The target is an ABM domain-containing protein from Elstera.

Target sequence: MSVFEIVEFTLKPGLDAEAFLALVPPTEAFCRAAPGFRQRWLTQGDAGRWLDIVEWADMASAHAAAEAFMRAPGVPDFVAAIDGPSVTMKHVTAQVHMAA

Starting nanobody, numbered sequentially along the chain: QVQLQESGGGLVQPGGSLRLSCAASGLKDLVLAYGWFRQAPGKEREFVAMIDWFFGDTDYADSVKGRFTISRDNGKNTVYLQMDSLKPEDTAVYYCAAETPGEGGTRGPDAFDSWGQGTQVTVSS

A model of the two together, with the target as the first chain:
């Protein structure tokens, strides 16, 4: 049963969306190589809020990815761009899935 | 840039308990892990316990397993070390530490990069 990892955050002062998005490619490479990775949406909302939404095959996959994440090349720079106190993370399981 | 302040140290009899607290302030980075370390007079600073941010996984030095428990309050930037069944060998200055991603520099993979000033724990009869 898919697990969705939902991370909400804002960026550190002085960093715009274009500069932040330039830090994303190493995280894409990490996800592609991570066992159990399915899909990801890195989204931008109002008031400088971002949601990073990752679908994992199961909770074990999400857990293993979290343990490896900070050791991946370029990932520490991505995380350093985020306003740490703003970060929330939750894992939820799909109960109903409907596609067009 | 993370400032860490320990509290809760003191004098306790063998077999007693203490609860240490570590308040984090001045946060700019995501704190990836909190840890407790200790240093007895004339000895090197040693690892005691750690808890990660992602899933709250913990790790302990063998010498404290089953006696000490690290925990955190996600709603407050506070980390705790519950110390039970204290022994004279646990006497040390206890330091809170934090791991952050840093300000774009390179770091060792296990580096705790922020430290408190320490709190004294003395276990004696």

All structures and binding effects described here are predictions drawn from computer models, not measurements.

Q: The starting nanobody is the first reference, the design against which a variant is judged. Its Leu27, in CDR1, rests on target Pro85, while its Asp57, in CDR2, hydrogen-bonds to target His63 and lies near the like-charged Glu67. What follows from the replacements p.Leu27Phe + p.Asp57Tyr?

A: The variant is predicted to bind far more weakly, and the reference stays. No reliable bound arrangement emerges. Either ring may be too bulky for its site, but the two effects cannot be separated.

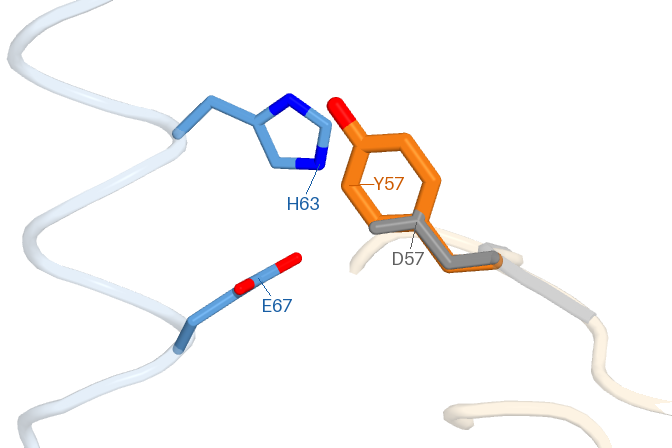
The p.Asp57Tyr replacement, laid onto the reference pose near target His63 and Glu67, with the old side chain gray, the new one orange and target residues blue. The close-ups each come from a single predicted structure, whose polar contacts are dashed; the discussion ignores those that don't recur across predictions.

Q: Binder Leu32 touches target Met70, and binder Phe54 nestles among target Ala66, Phe69, Met70 and Met89. How does p.Leu32Met + p.Phe54Leu fare?

A: Predicted binding is much weaker, and the variant finds no dependable position on the target. Both side chains remain hydrophobic, so shape probably matters here as well as greasiness.

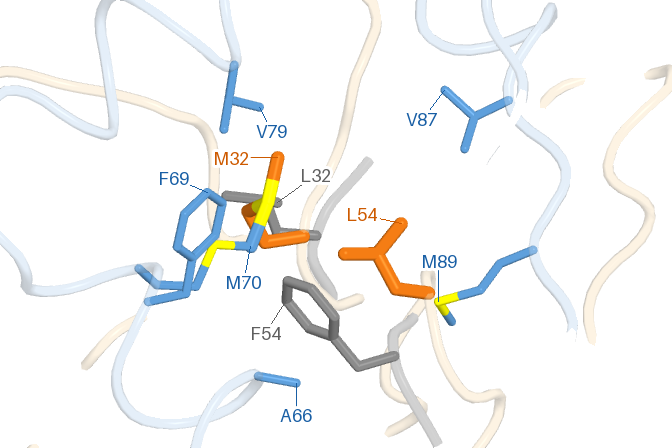
The p.Leu32Met + p.Phe54Leu replacements with target Ala66, Phe69, Met70, Val79, Val87 and Met89.

Q: Binder Gly102, in CDR3, has no lasting contact with the target, whereas Phe54 sits in the hydrophobic patch around target Phe69. What does p.Phe54Leu + p.Gly102Trp do?

A: This variant, too, is expected to bind far more weakly, with no trustworthy docking. Leu54 is common to both losses, suggesting that it fills the patch less well than a flat ring. Exchanging a flexible glycine for tryptophan could also disturb CDR3.

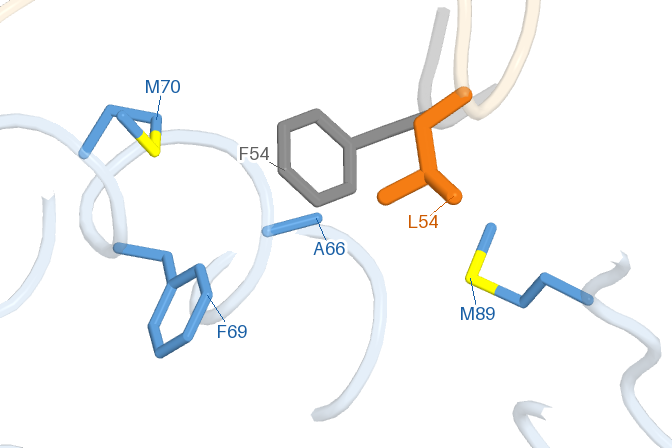
The p.Phe54Leu replacement, laid onto the reference pose beside target Ala66, Phe69, Met70 and Met89.

Q: The binder's Phe55 lies against target Met59, Ala62, His63 and Ala66, all helical, and His91 on a strand. What is the effect of p.Phe55Asn?

A: It brings a large drop in predicted binding, and the complex no longer takes a clear form. A small polar amide probably cannot cover the surface between helix and strand as the ring does.

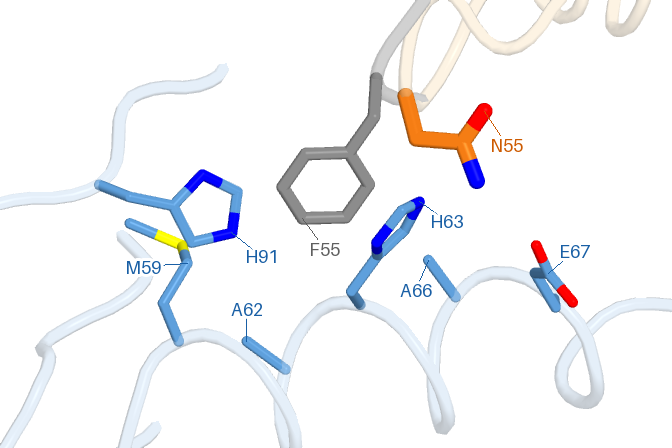
The p.Phe55Asn replacement, laid onto the reference pose among target Met59, Ala62, His63, Ala66, Glu67 and His91.

Q: Binder Asp57 hydrogen-bonds to target His63, close to target Glu67. What happens with p.Asp57Glu, which keeps the charge and adds a methylene group?

A: The variant is predicted to bind much more weakly, and its placement is uncertain. The longer side chain may overshoot His63 or carry its negative charge closer to Glu67.

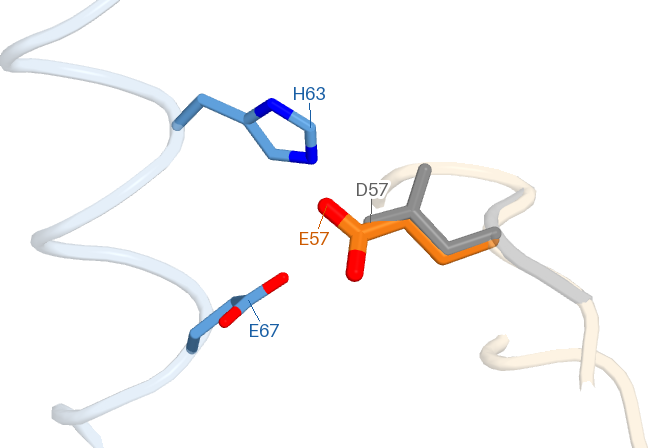
The p.Asp57Glu replacement, laid onto the reference pose next to target His63 and Glu67.

Q: Binder Phe54 and Phe55 together cover the target from Phe69 and Met70 across to Met59 and His91. How does p.Phe54Leu + p.Phe55Val compare?

A: Far weaker binding is predicted, with no convincing complex. Smaller aliphatic side chains likely leave gaps where the rings lay, though the share of each replacement is unknown.

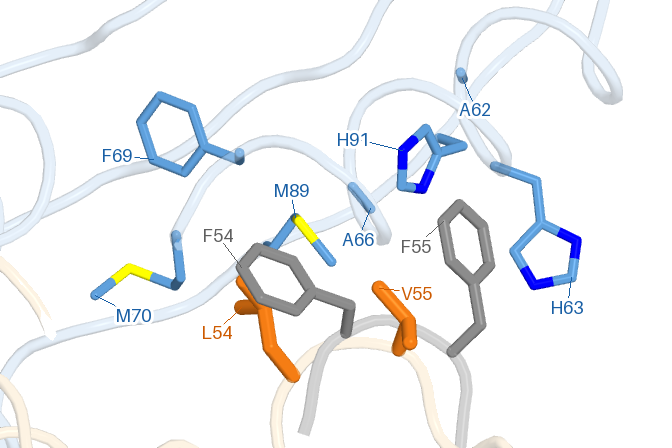
The p.Phe54Leu + p.Phe55Val replacements, laid onto the reference pose with target Ala62, His63, Ala66, Phe69, Met70, Met89 and His91.

Q: Binder Trp53 leans on the target's Val87 and Met89, and binder Phe55 lies between the target's His63 helix and His91. What comes of p.Trp53Phe + p.Phe55Tyr?

A: Predicted binding is about the same, so the reference is kept. Tyr55 retains most of the ring's packing and adds hydrogen bonds to target Glu5, His91 and the backbone of Ala62 and His63. Meanwhile binder Phe53 touches only Val87, and binder Phe54 loses target Phe69. Gains and losses may cancel, and keeping a ring at 55 seems to preserve the fit.

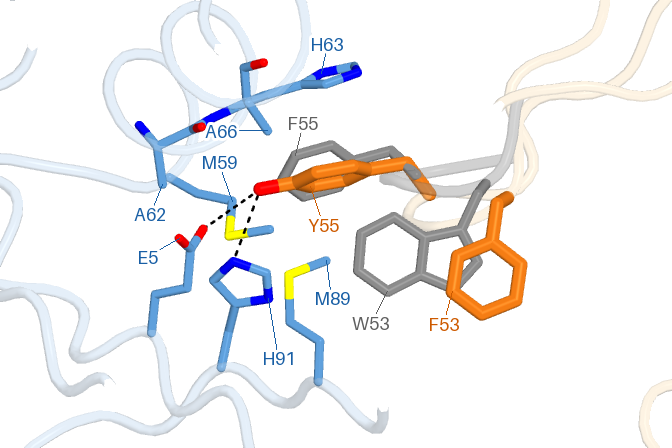
The p.Trp53Phe + p.Phe55Tyr replacements with target Glu5, Met59, Ala62, His63, Ala66, Met89 and His91.

Q: In CDR1, binder Asp29 forms a salt bridge with Lys12 on a target loop. Where does p.Asp29Gln lead?

A: It leads to much weaker predicted binding and no settled orientation. Glutamine can form hydrogen bonds but carries no charge, so losing the salt bridge is the likely cause.

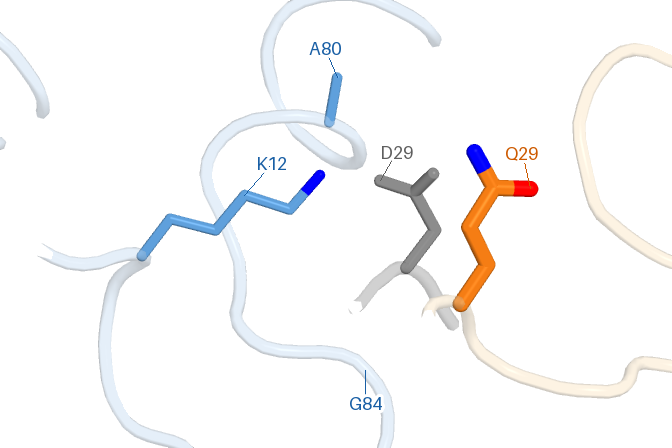
The p.Asp29Gln replacement near target Lys12, Ala80 and Gly84.

Q: Binder Lys28 meets target Gly84 through a hydrogen bond between their backbones. Does p.Lys28Thr make a difference?

A: The variant is predicted to bind more tightly and becomes the reference. Thr28 makes the same backbone bond, so the contacts do not explain the gain. Perhaps the branched threonine steadies the loop, or removing a positive charge near target Lys12 helps.

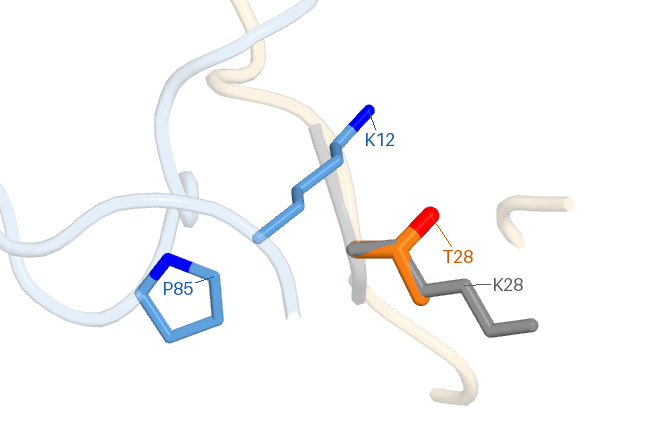
The p.Lys28Thr replacement near target Lys12 and Pro85.

Q: In the reference, now carrying Thr28, Pro101 of CDR3 contacts target Val79 and Ala80, and Phe55 still spans target Met59 to His91. What about p.Phe55Asn + p.Pro101Leu?

A: Binding is predicted to weaken sharply, and the nanobody cannot be placed with confidence. Asn55 alone did this earlier, so little can be learned about Leu101.

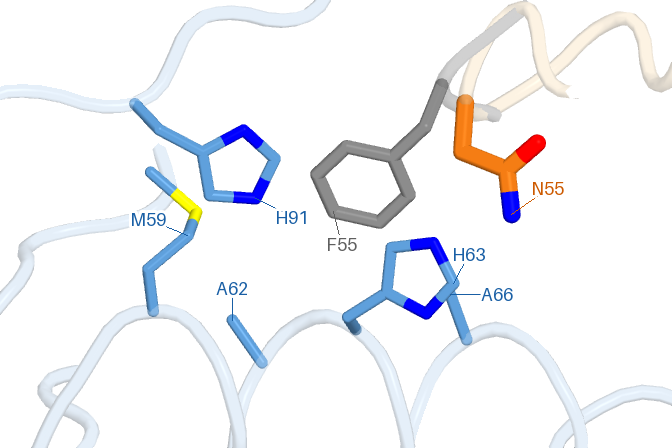
The p.Phe55Asn replacement, laid onto the reference pose among target Met59, Ala62, His63, Ala66 and His91.

Q: Binder Asp29 still pairs with target Lys12. What does an aromatic side chain do there, in p.Asp29Tyr?

A: The variant is expected to bind far more weakly, and no reliable complex forms in the model. Both an amide and a ring have now fallen short, which points to the negative charge as the likely requirement.

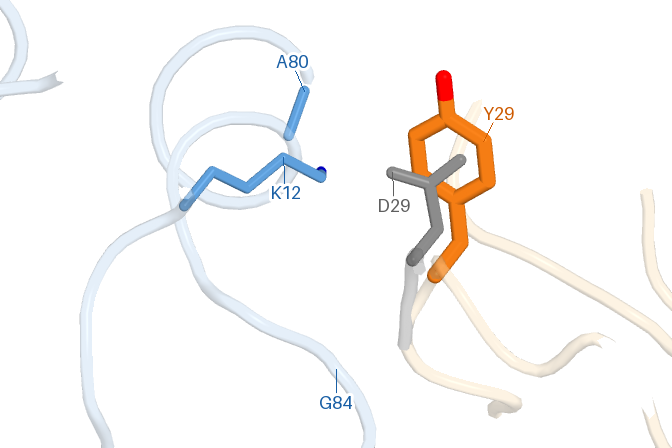
The p.Asp29Tyr replacement near target Lys12, Ala80 and Gly84.

Q: Binder Thr28 holds the backbone bond to target Gly84, and binder Pro101 touches target Val79 and Ala80. How does p.Thr28Lys + p.Pro101Thr turn out?

A: Much weaker binding is predicted, with the docking unresolved. This variant differs from the starting nanobody, which did dock, only by Thr101. Threonine therefore seems poorly suited to that position, at least alongside Lys28.

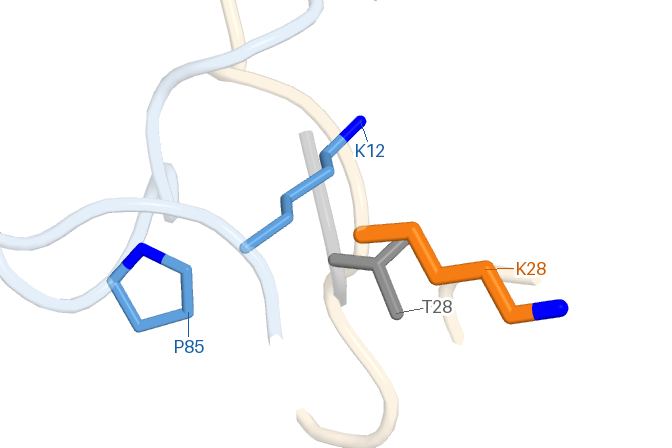
The p.Thr28Lys replacement beside target Lys12 and Pro85.

Q: Arg107, in the binder's CDR3, only grazes target Arg71. What is the result of p.Arg107Val?

A: Predicted binding is essentially unchanged, and the reference stands. Val107 settles against Arg71 and removes a pairing of positive charges, but binder Asp57 again comes near target Glu67. These effects may offset each other, or this edge of the interface may matter little.

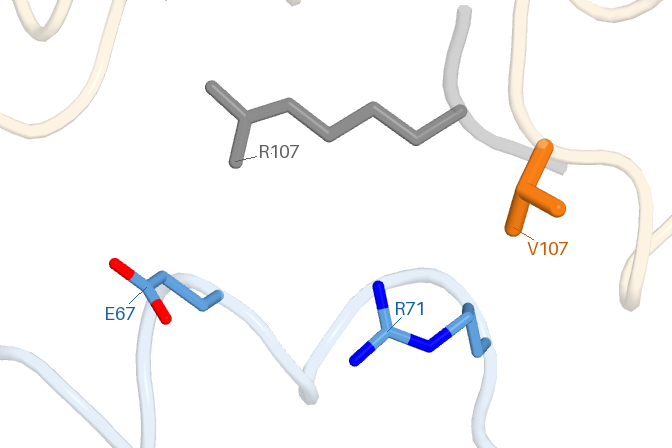
The p.Arg107Val replacement with target Glu67 and Arg71.

Q: With binder Asp57 hydrogen-bonded to target His63 and binder Arg107 brushing target Arg71, what does p.Asp57Glu + p.Arg107His bring?

A: The variant is predicted to bind far more weakly and lacks a well-defined binding position. Glu57 had that effect by itself, so it probably suffices here, leaving the role of His107 open.

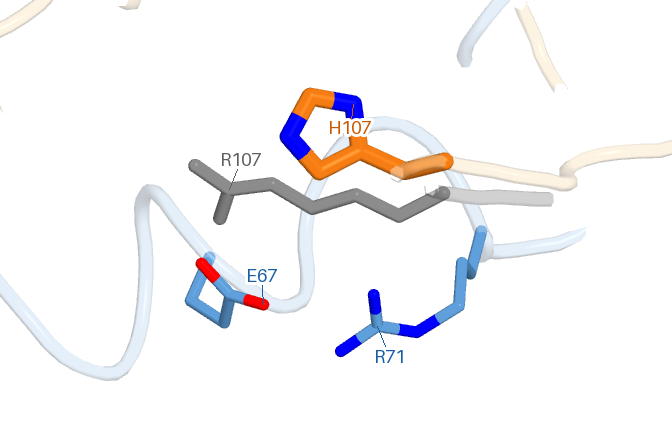
The p.Arg107His replacement, laid onto the reference pose near target Glu67 and Arg71.

Q: Binder Trp53 covers target Val87 and Met89, and binder Pro101 sits against target Val79 and Ala80. What happens with p.Trp53Phe + p.Pro101Arg?

A: Tighter binding is predicted, and this variant becomes the reference. Phe53 keeps both Val87 and Met89, Arg101 makes no persistent target contact, and binder Asp57 lies near target Glu67 once more. These contacts do not account for the gain, and neither replacement can be credited alone. The smaller ring appears sufficient at 53, and the proline's packing appears dispensable in this setting.

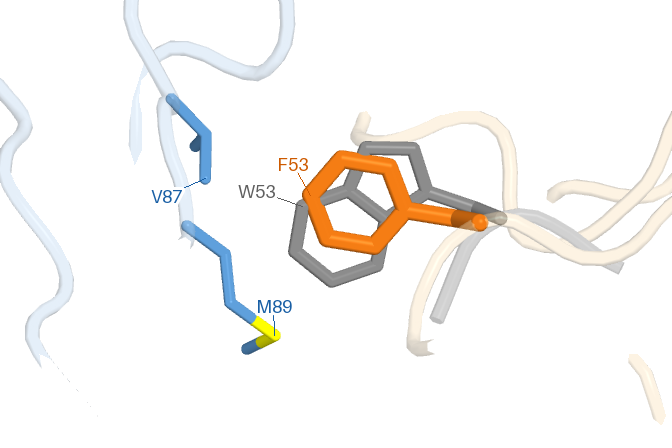
The p.Trp53Phe replacement with target Val87 and Met89.

Q: The reference now carries Thr28, Phe53 and Arg101. Its CDR3 residues Glu103 and Gly108 make no regular contact with the target. Does p.Glu103Leu + p.Gly108Ala matter?

A: The variant is predicted to bind more weakly and is set aside. Neither new side chain engages the target, so any effect is presumably indirect, perhaps through the shape of CDR3.

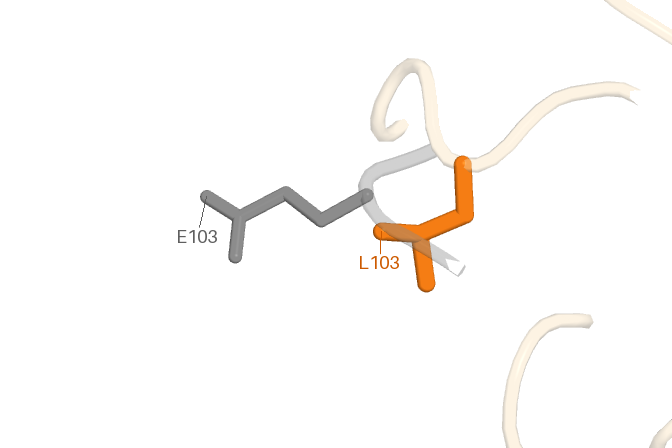
The p.Glu103Leu replacement, with no target residue close enough to be drawn.

Q: Like Glu103, binder Asp110 has no steady partner on the target. How does p.Glu103Leu + p.Asp110Glu fare?

A: Weaker binding is again the prediction. Both new residues stay clear of the target, yet binder Phe54 loses its contact with target Phe69. The shared Leu103 is the natural suspect, as it may put a greasy side chain in solvent, but it is never tested alone.

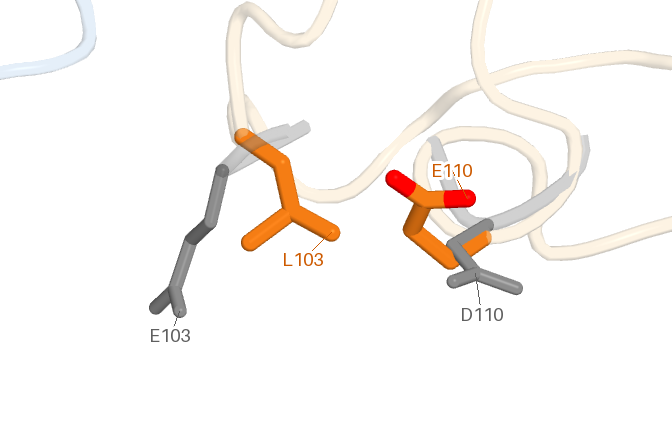
The p.Glu103Leu + p.Asp110Glu replacements, with no target residue near enough to show.

Q: Binder Leu32 rests on target Met70, and binder Asp57 bonds to target His63 beside Glu67. What is the outcome of p.Leu32Ala + p.Asp57Tyr?

A: Predicted binding falls steeply, and no credible arrangement is found. Alanine may be too short to reach Met70. Tyrosine removes the like-charge pairing with Glu67 but, like glutamate, may be too long to meet His63 well. Either could be responsible.

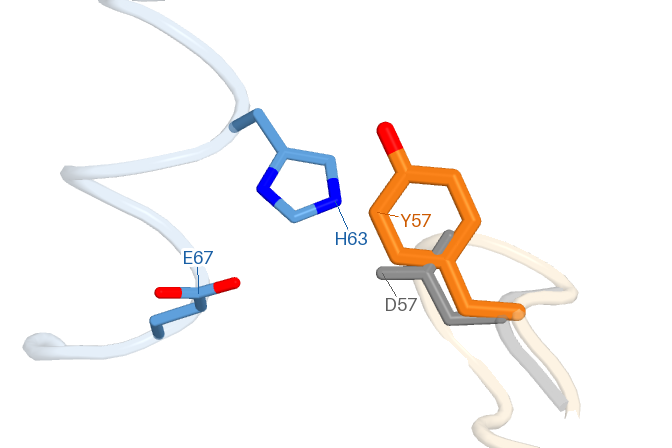
The p.Asp57Tyr replacement, laid onto the reference pose by target His63 and Glu67.

Q: Binder Thr28 bonds to the backbone of target Gly84, and binder Leu32 contacts target Met70. What does p.Thr28Lys + p.Leu32Asp do?

A: The variant is predicted to bind much more weakly, with no clear seat on the target. It undoes an earlier gain, but Lys28 was compatible with docking at the start. The likelier main cause is the charge of Asp32 facing the hydrophobic Met70.

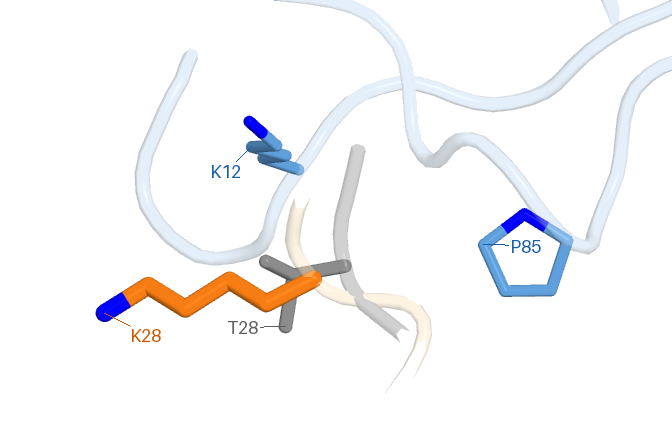
The p.Thr28Lys replacement, laid onto the reference pose near target Lys12 and Pro85.

The best design overall carries p.Lys28Thr + p.Trp53Phe + p.Pro101Arg. It is predicted to bind far more tightly than the starting nanobody, and its modelled interface is moderately confident.

Final sequence: QVQLQESGGGLVQPGGSLRLSCAASGLTDLVLAYGWFRQAPGKEREFVAMIDFFFGDTDYADSVKGRFTISRDNGKNTVYLQMDSLKPEDTAVYYCAAETRGEGGTRGPDAFDSWGQGTQVTVSS

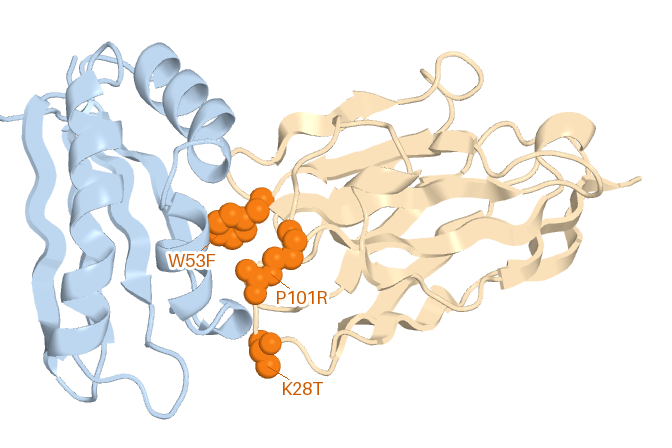
The whole final complex, with the target pale blue, the binder pale orange and the side chains that differ from the start as orange spheres.

The predictions favor an interface carried by CDR1 and CDR2, with aromatic rings at its center. Binder Phe53 covers target Val87 and Met89, Phe54 meets Ala66, Phe69 and Met89, and Phe55 fills the space between the His63 helix and His91. Tyrosine at 55 appears tolerated. Leucines at binder positions 27, 30 and 32 add hydrophobic contact with target Pro85, Val79 and Val87, and Met70 respectively, although none is varied alone.

Around this core, the models favor aspartate at binder position 29 for target Lys12 and at 57 for target His63, despite the nearby Glu67. Threonine is preferred to lysine at 28, where the backbone bonds to target Gly84. Arginine at 101 is favored in combination with Phe53, without a lasting contact of its own.

The predictions argue against smaller, nonaromatic side chains at binder positions 54 and 55, an uncharged residue at 29, a longer one at 57 and probably a charge at 32. They also call for care in CDR3, where replacements that make no steady target contact can still weaken predicted binding.